A nanobody against a helical face of a DUF4810 protein

The surface this nanobody covers is a mostly helical face of a DUF4810 domain-containing protein from Caulobacteraceae. Tyrosines and aliphatic side chains lie there among acidic and basic ones. All structures and binding effects described here are predicted by computation, and none comes from experiment.

Target sequence: MIRKIASWGLVASAVLSLGACATPARFEWGGYEGALYTYVKKPDRRPGYRQTLETAIAKGRQTDRVAPGLLAELGYLYLEDGDTARAVPLFEEEMRRFPEAKPFMTNVIERAKAMTQTAEVKS

Starting nanobody: QLQLVESGGGLVQAGGSLRLSCTASGSTGRMGWFRQGPGKEREFVAYIIVNLGKTYYADSVKGRFTISRDNAKNTLYLQMNSLKSEDTAVYYCAAQLVRRGESYTVWGKGTRVTVSS

Backbone model:
Amino acid sequence: MIRKIASWGLVASAVLSLGACATPARFEWGGYEGALYTYVKKPDRRPGYRQTLETAIAKGRQTDRVAPGLLAELGYLYLEDGDTARAVPLFEEEMRRFPEAKPFMTNVIERAKAMTQTAEVKS
Amino acid sequence: QLQLVESGGGLVQAGGSLRLSCTASGSTGRMGWFRQGPGKEREFVAYIIVNLGKTYYADSVKGRFTISRDNAKNTLYLQMNSLKSEDTAVYYCAAQLVRRGESYTVWGKGTRVTVSS
């Protein structure tokens, strides 16, 4: 019913550093873009992609600079592997750190939990 | 077997716009656009994780390109505005699939974009 238009692009195009002469504190991306590109090009690099996400998140936690979306990405990798127990806490942390993601992350979490608790309909 | 069919490429003047389309024969959770310029390696352009609603862009295209998806049509779009000569490339649609813990990428055949001065 509701069309998912990539409306995030309009907001994200407003450079967050516009209001200051100094560069704002950077998020810890840990080589994410390169690892993503490698994984998409070479599917057997999935373990390396996961490791890159884990390392970047760990560094970001130590400095309170976890980059937006990385926790959700890692959670999705675990969900694809069928590991909902690892995925859900990562989605929950994503929406705690980035409240703008809360409505979407809530839906993702609900779907993930339903997948592990599928019940047969008996009539 | 998932198949990806791109369209929308062509010749355009610098500063112009094009919209690329990629129709998938089935559902996929991760899709993106890559491009390969003459004599260059294939490079990342834009990516969407459909189930998360998250989009990502290469720095060279941020603010100019917009990736989006029509889930009802299984169609991925790339709106390309303010085109530059360095955007000249074959643009490939890609989708990543995971089955039994293994992942692989399906590539389209590509659509050519030529940006002239």

Residues are numbered sequentially along each chain, without an antibody scheme. In the starting design, binder F34, F44, Y47, Q96 and residues 103 to 105 meet the target stretch from L36 to P43. Binder R30, I49, N51 and L52 gather around target Y76.

The first variant carries the binder mutation S103L, and computed binding goes down sharply. The serine rests against target Y39 and hydrogen bonds to the backbone of P43. Leucine has no hydroxyl for that bond and needs more room, which may be why the nanobody can no longer be placed reliably.

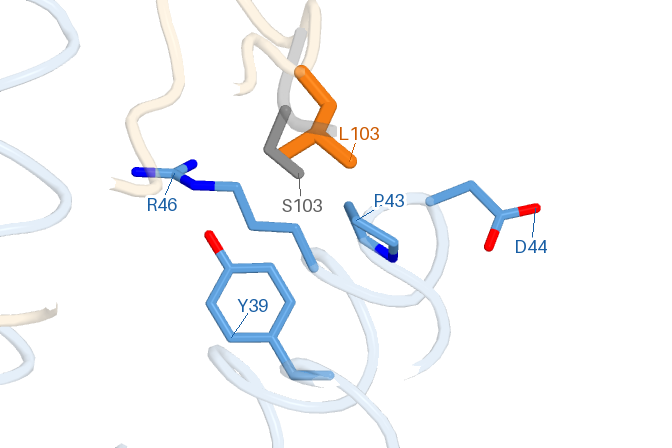
S103L beside target Y39 and P43, with the old side chain in gray, the new one in orange and target residues in blue. In every panel, a dashed line is a polar contact in that particular model; the description keeps to bonds found in a majority of the models.

With S103R, the modelled interaction gets much weaker. Arginine can donate hydrogen bonds, yet no dependable arrangement replaces the serine's contacts. Its length, or its positive charge near target R46, could be the obstacle.

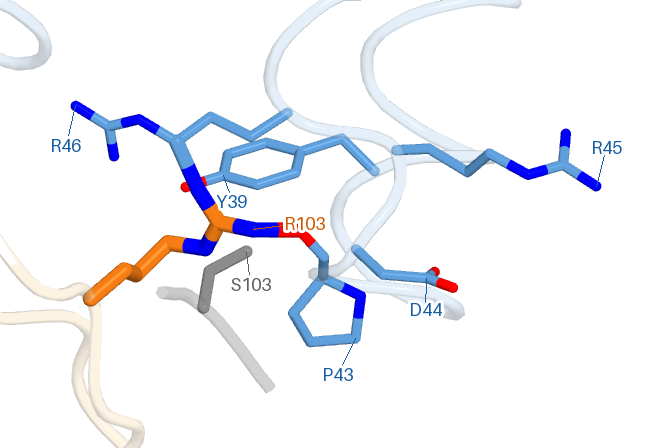
S103R with target Y39, P43, D44 and R46.

I49T lowers computed binding. The isoleucine lies against target E73 and Y76, whereas the threonine variant has an uncertain position on the target. A shorter, more polar side chain presumably covers the tyrosine ring less well.

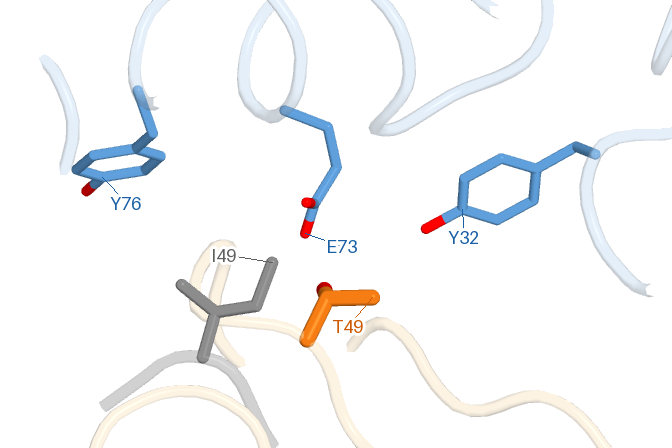
I49T with target Y32, E73 and Y76.

S103Y makes the modelled interaction far weaker. The complex is too poorly defined to assign new contacts. Tyrosine keeps a hydroxyl but carries it beyond a bulky ring, probably too far out to reproduce the serine's bond to target P43.

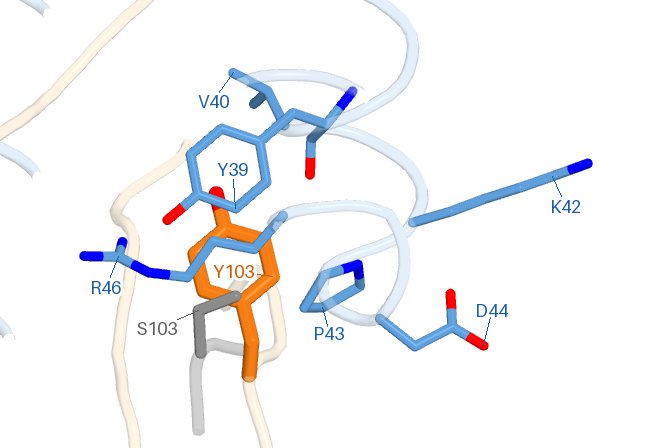
S103Y overlaid on the earlier pose, near target Y39, V40 and P43.

The next variant combines Y47L, L52N and Q96L, and computed binding falls steeply. In the starting design, Y47 touches target L36 and V40, L52 sits among target A72, Y76, F104 and V108, and Q96 bonds to the backbone of target Y39. No reliable pose remains. Putting an amide in a hydrophobic patch and removing one from a hydrogen bond could both be costly, but the three mutations cannot be judged separately.

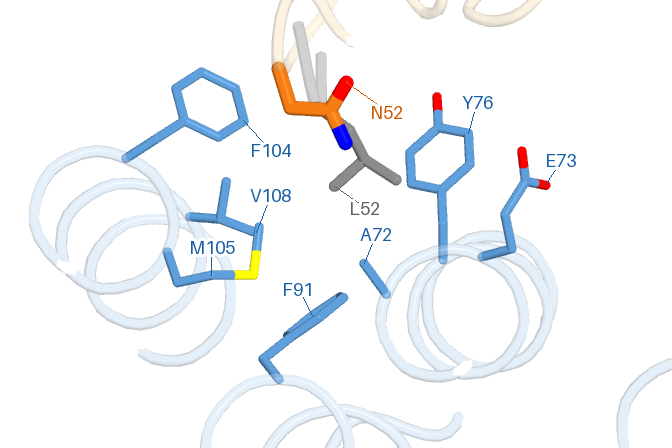
L52N overlaid on the earlier pose, among target A72, Y76, F104 and V108.

Together, Y56L, G101I and Y104W weaken the modelled interaction greatly. Beforehand, Y56 leans on target Y32 and Y104 on target P43, while G101 has no lasting partner. The variant's placement is unclear, so the contacts do not show which mutation is responsible.

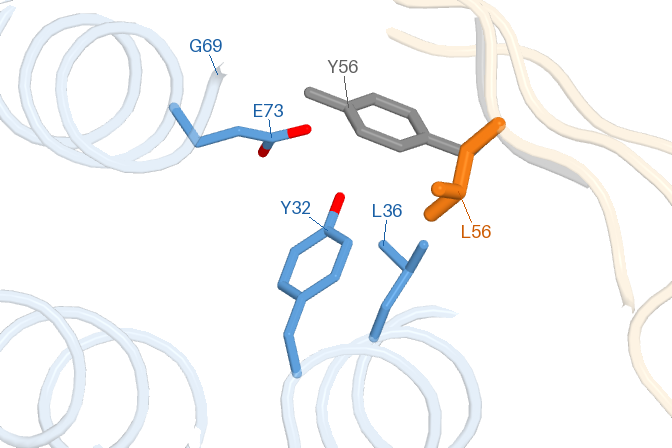
Y56L overlaid on the earlier pose, near target Y32, L36 and E73.

With T105L, computed binding goes up. The threonine's hydrogen bond to the backbone of target V40 gives way to leucine packing against target P43, whose nonpolar ring plausibly suits an aliphatic partner. Elsewhere, binder F34 gains contact with target K41 and binder K54 with target E73. Binder R30 loses its salt bridge to E73 but packs against target E80, and binder Q96 leaves V40. This variant becomes the best design so far, and L105 is carried forward.

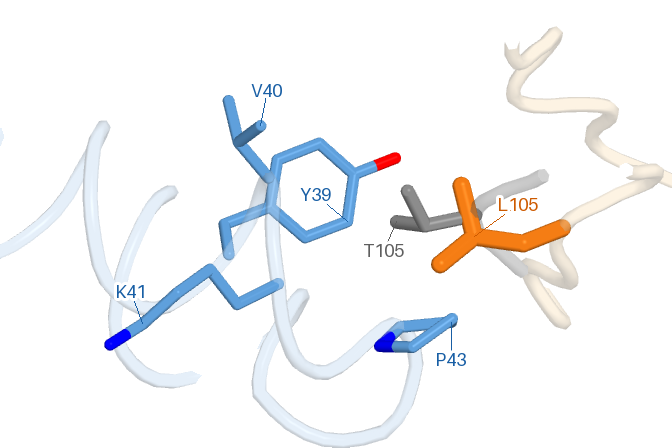
T105L with target Y39, V40, K41 and P43.

On that background, R30W sends computed binding far down. The arginine lies along target Y39 and Y76 and forms a salt bridge with E80, although it is close to the like charge of target R46. Tryptophan leaves the binding geometry unresolved, suggesting that the ion pair or the slimmer shape matters more than relief from repulsion.

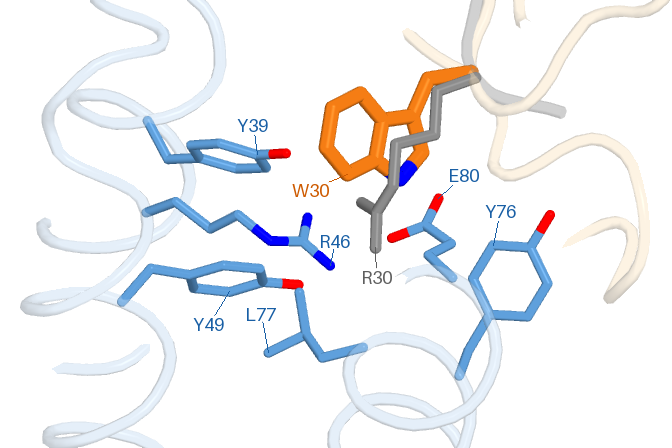
R30W overlaid on the earlier pose, among target Y39, R46, Y76 and E80.

L52I, V98L and G101E come as a set, and the modelled interaction gets much weaker. The nanobody adopts a different pose. Residue 52 leaves the patch around target Y76 for Y39, residue 98 moves from target R46 and E80 to P68, and E101 bonds to the backbone of target R26. So broad a rearrangement says little about any single mutation.

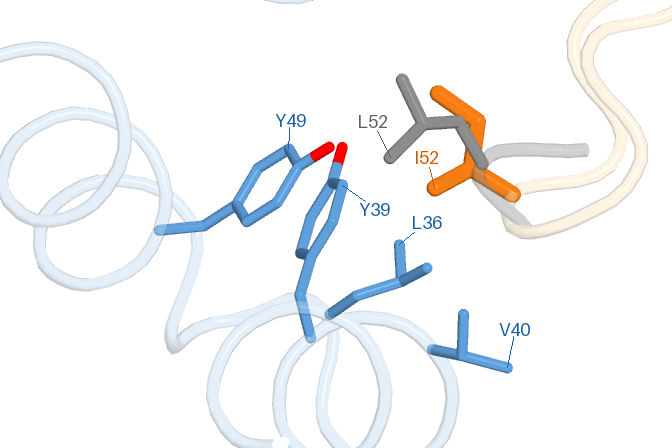
L52I with the earlier binder overlaid on the variant's pose, near target L36, Y39 and V40.

N51L strengthens the modelled interaction. The asparagine touches target Y76 and hydrogen bonds to it. Leucine gives up the bond but keeps the contact and extends to target V108 and R111. The wider nonpolar coverage seems to outweigh both the lost bond and a lost contact between binder F34 and target K41. L51 joins L105 in the best design so far.

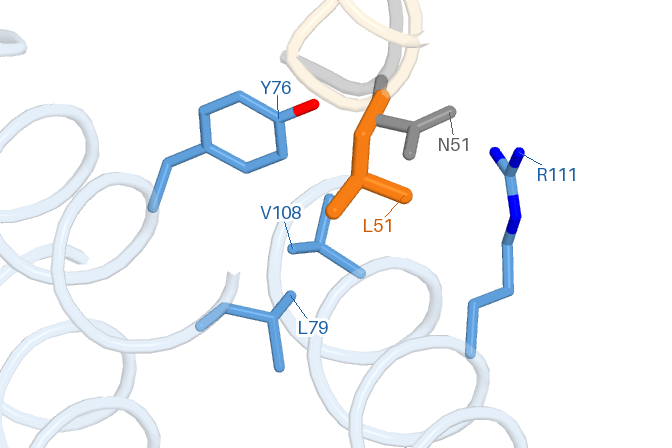
N51L with target Y76, L79, V108 and R111.

After L52M, computed binding drops a long way. Leucine contacts target A72, E73, Y76 and V108, while methionine keeps only A72 and reaches F104. Binder I49 and K54 also stop packing against E73, though binder R30 regains its salt bridge there. Both side chains are hydrophobic, so shape is the likely difference.

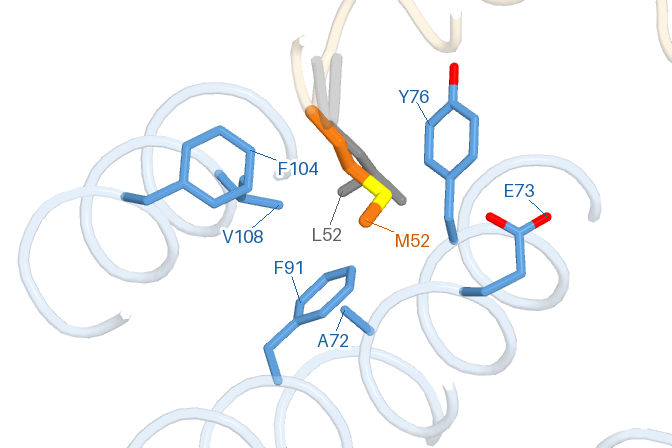
L52M among target A72, E73, Y76, F104 and V108.

Y56R leaves the modelled interaction far weaker. The tyrosine hydrogen bonds to target Y32 and E73 and rests on Y32 and L36. Arginine retains L36 and pairs with target E33, but binder F34, I49 and L52 each lose some packing. The new salt bridge apparently cannot replace what the ring and hydroxyl provide.

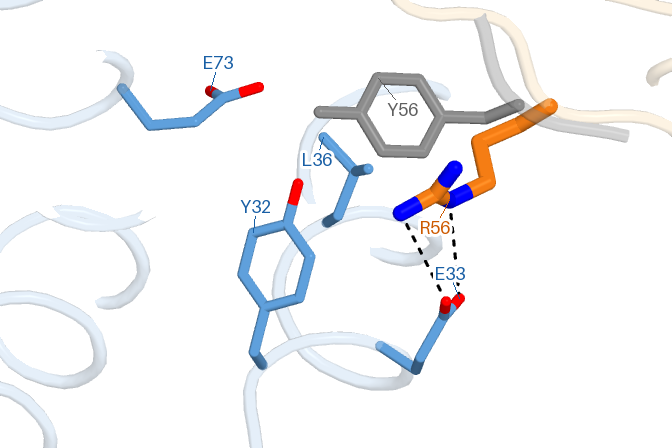
Y56R with target Y32, E33, L36 and E73.

When Y47F, I49W and Q96W are combined, computed binding goes down heavily. F47 and W49 keep their predecessors' partners, and W96 bonds to the backbone of target V40 instead of Y39. Packing is lost elsewhere, between binder R30, F34 and L52 and target E80, V40 and V108 respectively. The large indoles may hold neighboring side chains off the surface.

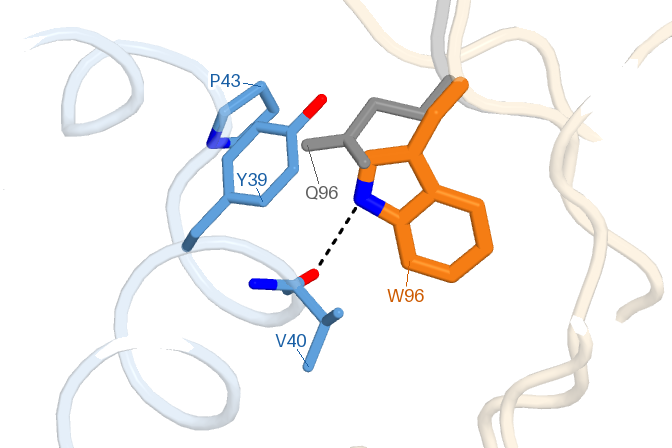
Q96W with target Y39, V40 and P43.

I49V removes a single methylene group, and the modelled interaction becomes much weaker. Valine still meets target Y76 but no longer reaches E73. The pose shifts, and binder K54 loses its salt bridge to E73. As with threonine, a side chain shorter than isoleucine appears to fill this space inadequately.

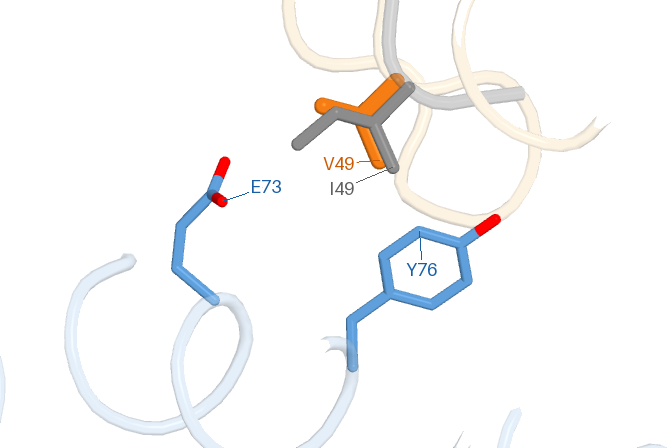
I49V with target E73 and Y76.

With L51F, G53V and V98K, computed binding rises. Phenylalanine keeps the leucine's contacts with target Y76, V108 and R111, adds L79, A112 and M115, and bonds through its own backbone to R111. V53, like the glycine, only grazes target F104. K98 trades the valine's packing against target R46 and E80 for a salt bridge with D81, despite the nearby positive charge of R46. Binder Q96 now bonds to the side chain of target Y39 instead of its backbone, and binder S103 loses contact with Y39. The larger ring and the ion pair are both plausible contributors, though neither is tested alone. All three mutations pass into the best design so far.

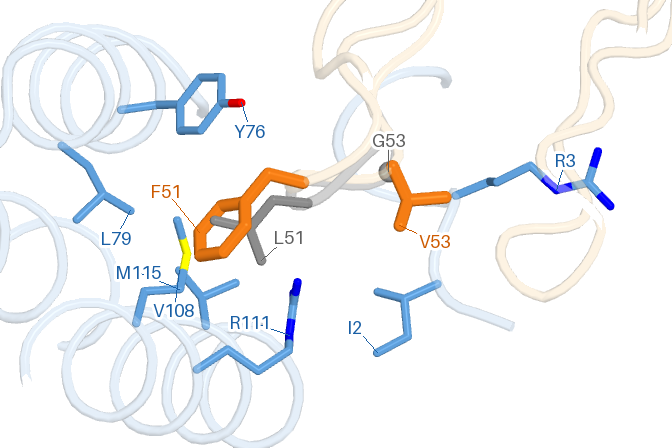
L51F and G53V with target Y76, L79, V108, R111 and M115.

A variant bearing I49L, L52G and L105F has a far weaker modelled interaction. The replaced residues cover target E73 and Y76, the adjoining A72 and V108, and P43, and the new complex cannot be positioned with confidence. Removing the side chain at 52 is a reasonable suspect, but the other mutations may share the cost.

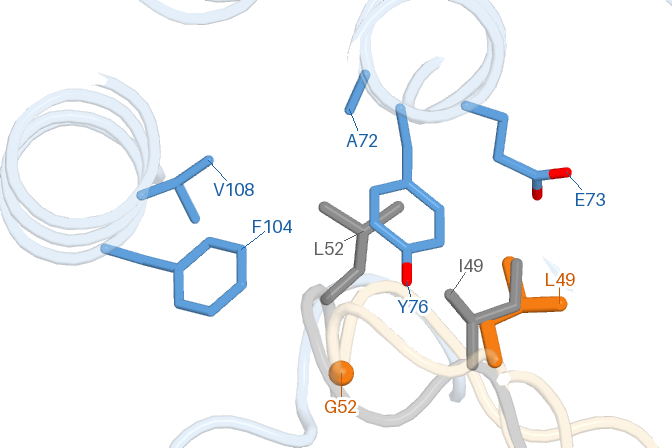
L52G and I49L overlaid on the earlier pose, near target A72, E73, Y76 and V108.

F51M, L52F and K54S jointly bring computed binding down by a wide margin. F52 reaches beyond the leucine's contacts to target F91, F104 and M105. However, M51 lacks the ring's packing against target R111, A112 and M115, and S54 loses the lysine's salt bridge to target E73, from which binder I49 also withdraws. Extra hydrophobic contact at 52 seemingly does not offset these losses.

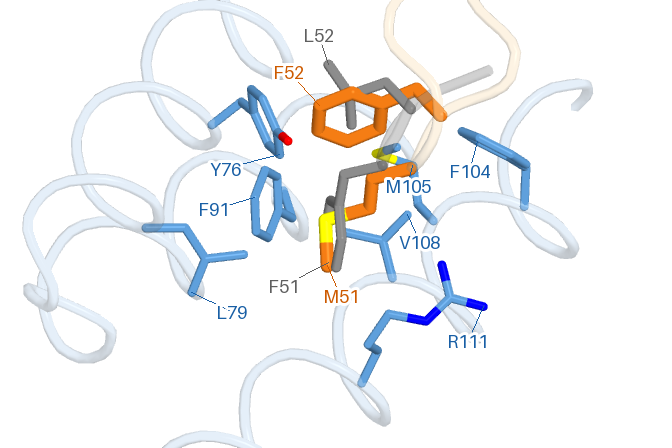
F51M and L52F with target Y76, L79, F91, F104 and V108.

For L52E, the modelled interaction is much weaker. The leucine's packing against target A72, E73, Y76 and V108 gives way to an ill-defined complex. A carboxylate here would have to shed water in a largely nonpolar site beside the acidic E73, a likely double penalty.

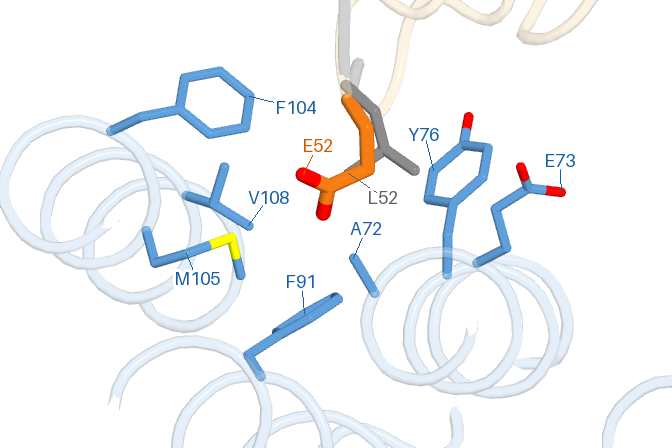
L52E overlaid on the earlier pose, among target A72, E73, Y76 and V108.

With S103T, computed binding goes down. Threonine touches target P43 as serine does, while binder V53 gains packing against target F104 and binder K98 a bond to the backbone of target E80. These contacts do not explain the decline.

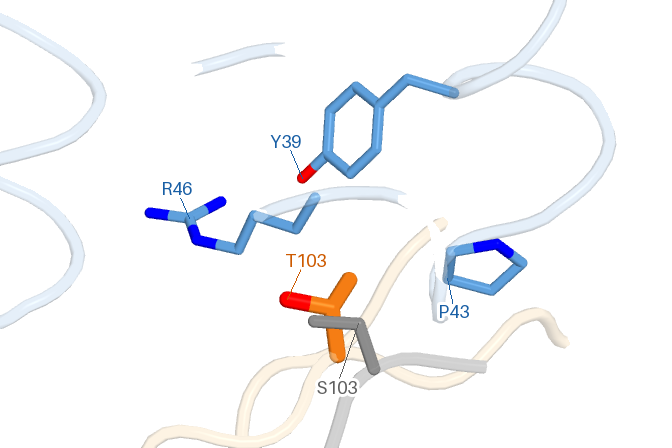
S103T with target Y39, P43 and R46.

The best design overall differs from the start by N51F, G53V, V98K and T105L. Its computed binding is far stronger than that of the starting nanobody, and its interface is predicted with confidence.

Final nanobody: QLQLVESGGGLVQAGGSLRLSCTASGSTGRMGWFRQGPGKEREFVAYIIVFLVKTYYADSVKGRFTISRDNAKNTLYLQMNSLKSEDTAVYYCAAQLKRRGESYLVWGKGTRVTVSS

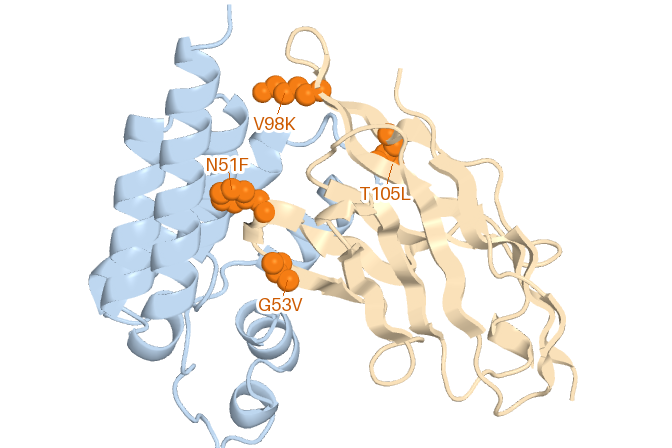
The final complex, with the target in pale blue, the binder in pale orange and side chains that differ from the start as orange spheres.

The predictions favor a binder that surrounds target Y76 with closely fitted hydrophobic side chains. That means isoleucine at 49, leucine at 52 and a large nonpolar residue at 51, where phenylalanine spans the surface from target L79 to M115. Around this core they favor keeping R30 paired with target E80, K54 with target E73, and Y56 bonded to target Y32 and E73. Lysine at 98, facing target D81, and valine at 53 are supported only as part of a combination. Near target Y39 and P43, the preferred design has glutamine at 96, a small serine at 103 and leucine at 105. The changes to avoid, by these predictions, are enlarging 103, shortening 49, putting methionine or a negative charge at 52, and exchanging R30 for tryptophan or Y56 for arginine.